# A nanobody against a DUF2007 protein

The target, a DUF2007 domain-containing protein from Bacillota: MAEEWTILMEAANDIEADIICGFLEDKGIPARKADSSPYSGAMRIIGGSAVEVQVLVPHSFLKQAEKVIRDFNKPGKGS

The starting nanobody: QVQLQESGGGLVQSGGSLRLSCAASRNISELFFIGWYRQAPGNQRELVASILGNGNTDYVDSVKGRFTISRDIAENTVYLQMNSLNPEDTAVYYCKGTRFYDGRTYHYWGKGTQVTVSS

The two are predicted to dock like this:
Amino acid sequence: MAEEWTILMEAANDIEADIICGFLEDKGIPARKADSSPYSGAMRIIGGSAVEVQVLVPHSFLKQAEKVIRDFNKPGKGS
Amino acid sequence: QVQLQESGGGLVQSGGSLRLSCAASRNISELFFIGWYRQAPGNQRELVASILGNGNTDYVDSVKGRFTISRDIAENTVYLQMNSLNPEDTAVYYCKGTRFYDGRTYHYWGKGTQVTVSS
């Protein structure tokens, strides 16, 4: 059965998105990036990043992903 | 609403050290991502160091081994220790936080602090 990917959160730039994706994958949660869409209402910040990057997870992992982000005060489990 | 305020910038000679502070108006445990960015004149703002809520840190190659990001949750403050500074580190440094709450992402930027490294 095909797995639908959904937007978990938005990173300010590609590097931040990579860091977030790495964190999720370390927790056993598949993650990937999608470039921001012109239609998404993205605003250009003068002197800042011009492109927001969406972080996506499979829909079945959405609650798990939100929980590990909410529980970020814990030291990394098992690495 | 979270407000971030940087301090600790200034003028330092090449090879010197500085420690930047970023004080938050609210509990920094609410910020999943905290990062230091820098912007030199005529350049785009670039991420130099970050710390996640679980303590994991990341650095760009040009600062690895010289810069250290850390945080003190009790003082609501994030630090950037900068050692072995060189003139190429001259920039305005910005503290950036990302909060994730109720399915929504919030981005917060400080106003910046100037770091100038003389040769």

The site combines a hydrophobic helical surface (target I19, I20, F23, I69 and F72), two nearby glutamates (target E16 and E66) and a strand (target L8 to A11). Numbering is sequential along each chain, and residues belong to the binder unless marked as the target's. All structures and binding effects here are computed, not measured.

## The polar contacts and the target strand

The G53->K + T98->V + G103->E form of the binder is predicted to grip the target far less tightly. In the starting design, which is the first baseline, T98 hydrogen-bonds to target E16, and G103 lies near target E66. Valine lacks the hydroxyl for that bond, and glutamate would bring like charges together. The mutant has no reliable modelled placement, so both explanations are inferences.

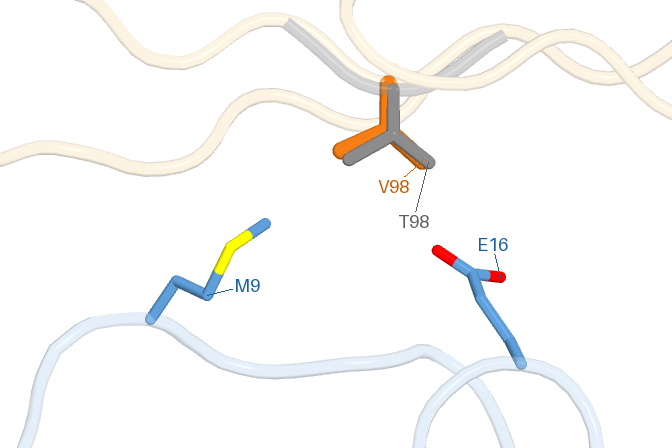
T98->V overlaid on the baseline pose, with the old side chain gray, the new one orange, and target M9 and E16 blue. The close-ups each come from a single predicted structure, whose polar contacts are dashed; the text counts only contacts that most of the models share.

With E30->L + F100->Y + G103->S in place, predicted binding rises. Y100 keeps the phenylalanine's packing against target L8, M9, E66 and I69, and adds hydrogen bonds to target E66 and the target L8 backbone. S103 also bonds to target E66, while L30 makes no lasting contact. Hydroxyls suit a carboxylate partner, although no single mutation can take the credit. All three enter the baseline.

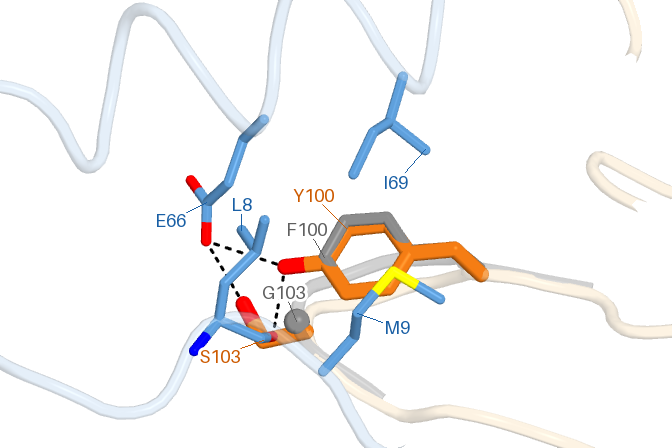
F100->Y + G103->S with target L8, M9, E66 and I69.

With Y100->S installed, the nanobody is expected to be a roughly equivalent binder. Serine still touches target M9 and I69 but loses the tyrosine's hydrogen bonds and remaining packing, which suggests that these are dispensable here. The baseline keeps Y100.

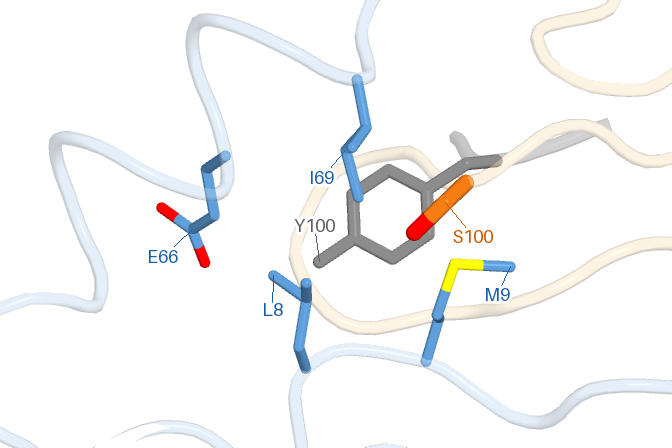
Y100->S with target L8, M9, E66 and I69.

The G53->R + K96->D + T98->I mutant is computed to hold the target far more weakly, and no convincing complex emerges. In the baseline, K96 forms a salt bridge with target E16, which also accepts the T98 hydrogen bond. Aspartate would repel that glutamate, and isoleucine cannot bond to it. Arginine may also crowd target F72.

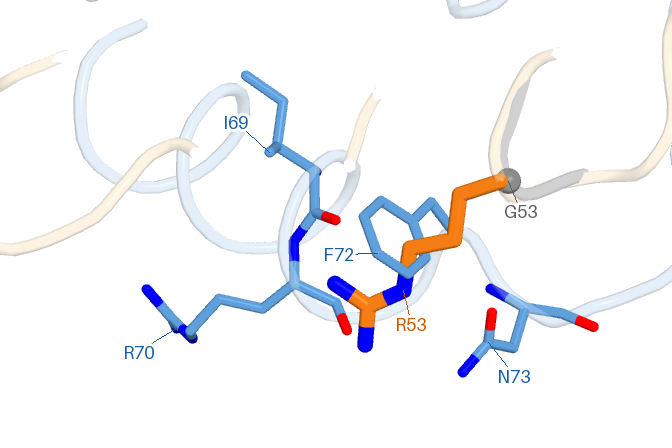
G53->R overlaid on the baseline pose, with target I69, R70, F72 and N73.

With H107->M in place, modelled binding strengthens. Histidine hydrogen-bonds to target E52 and the target E10 backbone, and rests against target A11 and A12. Methionine gives up the bonds and lies along target E10, A11 and A12, while the F32 backbone gains a bond to target N73. A flexible nonpolar chain apparently fits this stretch better, and M107 joins the baseline.

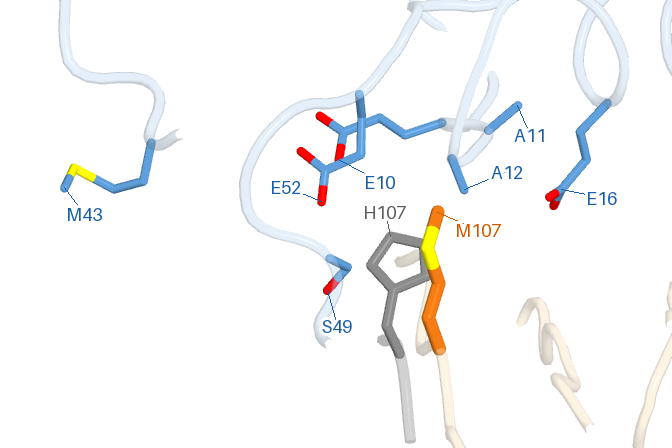
H107->M with nearby target residues, including E10, A11, A12 and E52.

## The helical face and the target's tail

With L52->A + Y100->N + S103->I installed, the prediction is a far inferior binder with no dependable docking position. Alanine is probably too short to replace L52 against target I19 and F23, and isoleucine cannot keep the S103 bond to target E66. Since serine is tolerated at position 100, losing the ring alone is a less likely cause.

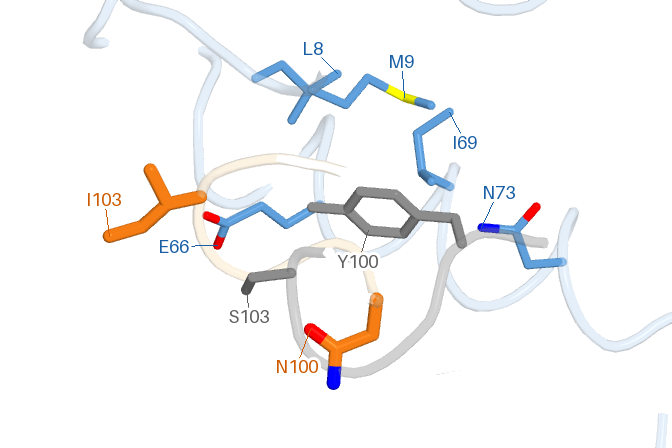
Y100->N + S103->I with target L8, M9, E66, I69 and N73.

The R26->Y + L52->R + G53->F form is predicted to grip much less tightly, and its placement is uncertain. R26 has no regular partner in the baseline, so suspicion falls on CDR2. Arginine would put a charge against hydrophobic target I19 and F23, and phenylalanine may be too bulky beside target F72.

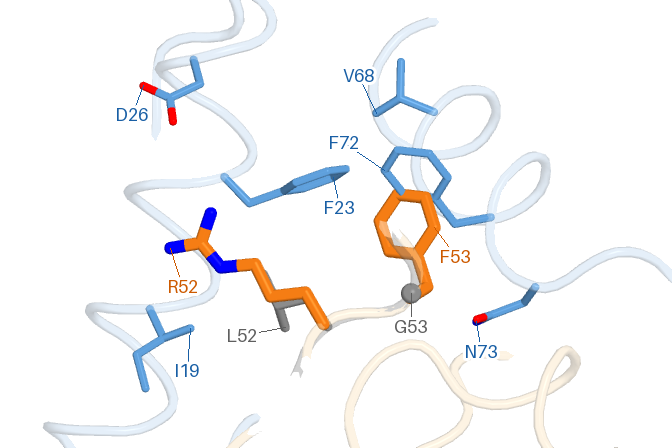
L52->R + G53->F overlaid on the baseline pose, with target residues including I19, F23 and F72.

With Y101->T in place, computed binding stays about level. The tyrosine's hydrogen bond to the backbone of target G78 disappears, as does the F32 backbone bond to target N73. Neither seems to contribute much, and the baseline is unchanged.

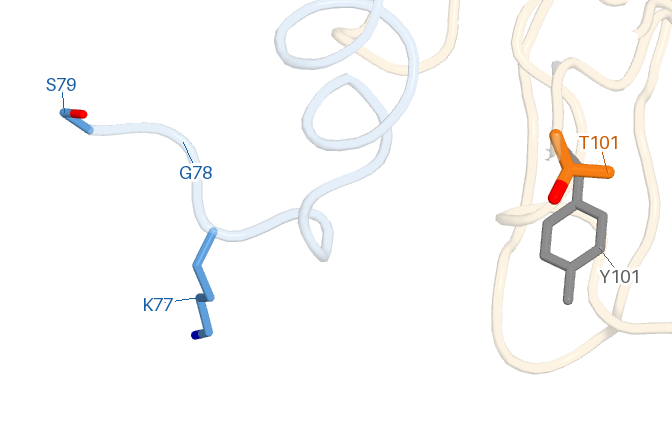
Y101->T with target K77, G78 and S79.

With S29->Y + F32->L + S50->N installed, the nanobody is expected to be a much poorer binder. F32 nestles among target I20, F23, I69 and F72, whereas leucine keeps only the latter pair and meets target M9. The binder shifts, and L52 and N54 also lose target F23. New hydrogen bonds, from the Y29 backbone to target N73 and from N50 to target E16, apparently cannot make up for that packing.

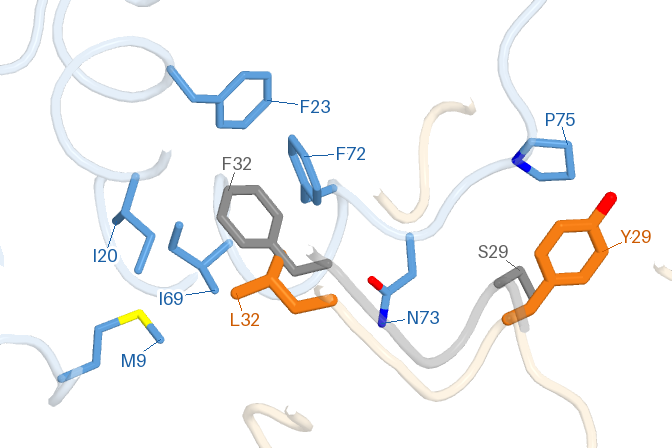
S29->Y + F32->L with target residues including I20, F23, I69, F72 and N73.

The Y101->F form is predicted to grip about as tightly as the baseline. Removing the hydroxyl removes the bond to target G78, again suggesting that the target's tail offers little. Y101 stays.

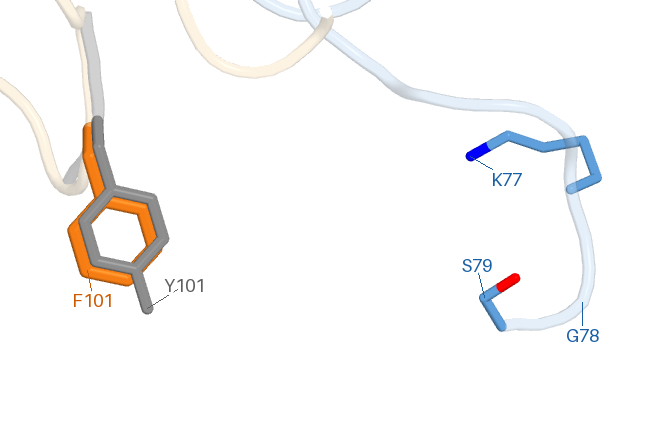
Y101->F with target K77, G78 and S79.

With F33->W in place, predicted binding falls. Tryptophan retains the contacts with target E16 and I19 and adds target I20, but Y37 loses its hydrogen bond to target N13 and L52 loses target I19. The larger ring seems to gain its contact at the expense of neighbouring residues.

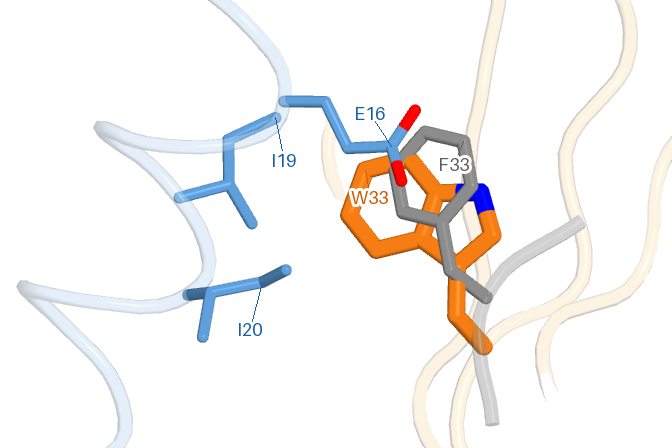
F33->W with target E16, I19 and I20.

With L30->V + F32->Y + Y101->N installed, the modelled binder is far inferior and finds no well-defined position. L30 only grazes the target, and position 101 has tolerated other replacements. The likeliest cause, though not isolated, is the hydroxyl that Y32 would carry into hydrophobic surroundings.

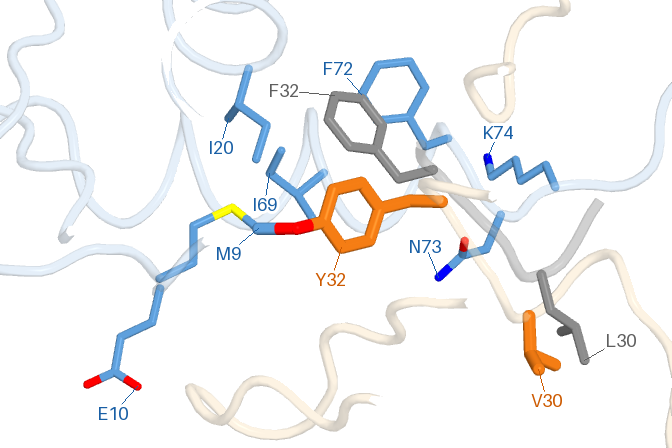
L30->V + F32->Y with target residues including I20, I69, F72, N73 and K74.

## CDR2 and the edges of the helical face

The I34->T + G53->T + D58->Y form is predicted to grip more tightly. T53 sits against target F72, which glycine only brushes, and Y58 extends the aspartate's contact with target I19 to include target I15. T34 has no persistent target contact. The added nonpolar packing plausibly outweighs the contacts F32 loses with target I20, F72 and N73. All three mutations are carried forward.

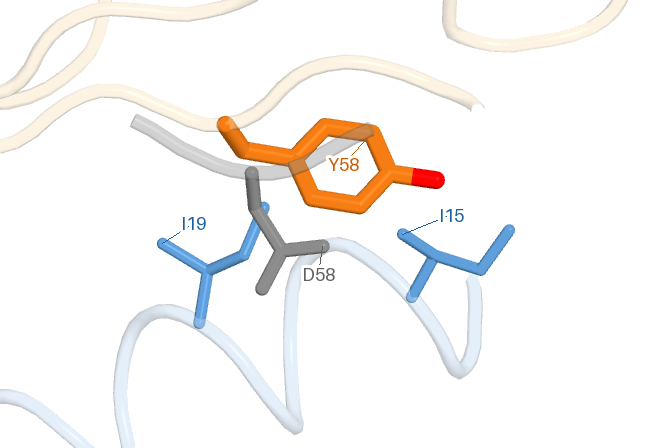
D58->Y with target I15 and I19.

With S50->T + L52->K + N56->E in place, computed binding falls steeply, leaving no trustworthy complex. S50 and N56 have little or no contact in the baseline, whereas L52 spans target I19 and F23. Like arginine, lysine probably suits this oily patch poorly.

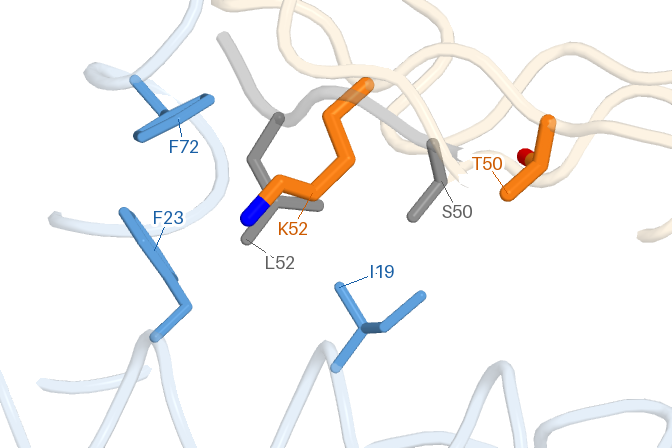
S50->T + L52->K with target I19, F23 and F72.

With S29->Y + L31->V + T53->D installed, the nanobody is expected to be an inferior binder. Y29 gains packing against target N73 and P75, and position 31 remains without a steady partner. Aspartate, however, only skims target R70 and F72. Trading the threonine's packing for a charge may explain the decline, even though F32 regains target I20 and L47 reaches target I15.

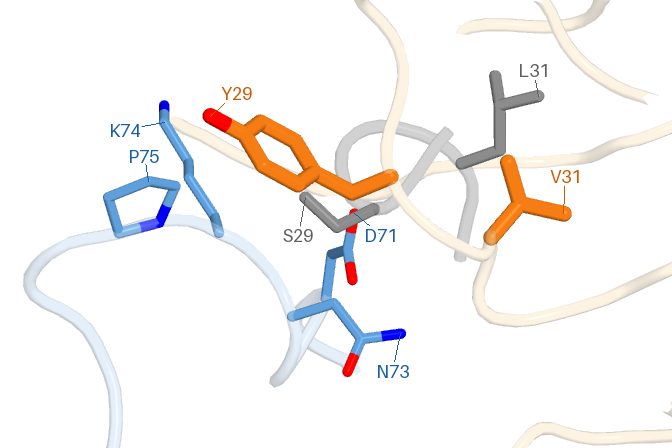
S29->Y + L31->V with target D71, N73, K74 and P75.

The F32->L + L52->G + T105->R form has a far weaker predicted grip and cannot be placed with confidence. F32 and L52 both contact target F23 in the baseline, so shrinking both probably strips away central packing. T105 hydrogen-bonds to the backbone of target E10, and arginine may disturb this too.

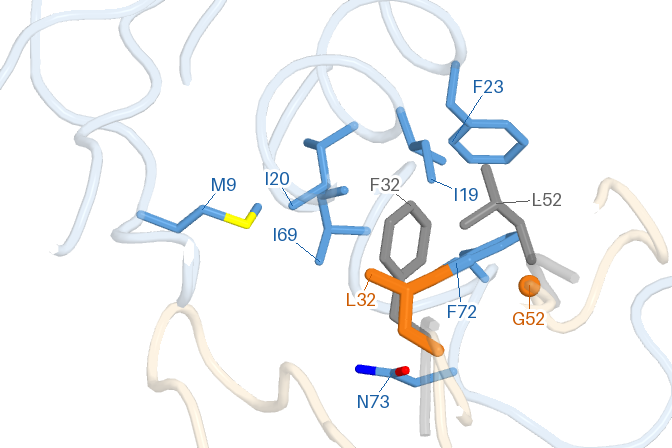
F32->L + L52->G with target residues including I19, I20, F23, I69 and F72.

## The whole interface

The best design overall: QVQLQESGGGLVQSGGSLRLSCAASRNISLLFFTGWYRQAPGNQRELVASILTNGNTYYVDSVKGRFTISRDIAENTVYLQMNSLNPEDTAVYYCKGTRYYDSRTYMYWGKGTQVTVSS

It carries E30->L + I34->T + G53->T + D58->Y + F100->Y + G103->S + H107->M. Its predicted binding is far better than that of the starting design, and its interface is modelled with moderate confidence.

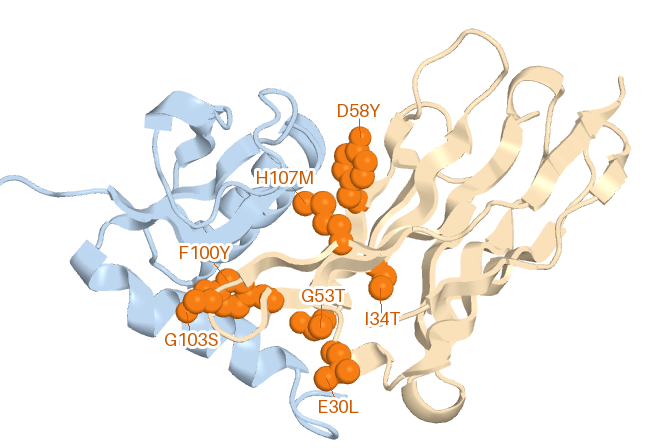
The final complex, with the target pale blue, the binder pale orange and the mutated side chains as orange spheres.

The predictions favor hydrophobic cover for the target helices: F32 and L52 against target F23, a compact T53 against target F72, and Y58 over target I15 and I19. Along the strand, they prefer methionine to histidine at position 107. The favored design also gives the glutamates polar partners, with K96 and Y37 at target E16 and hydroxyls at target E66, while T105 bonds to the strand's backbone. Position 100 tolerates serine, and position 101 accepts threonine or phenylalanine.

The predictions disfavor enlarging F33 to tryptophan. Less certainly, because these mutations come only in combinations, they argue against replacing F32, shrinking or charging L52, putting a bulky or charged residue at position 53, and removing the partners of target E16.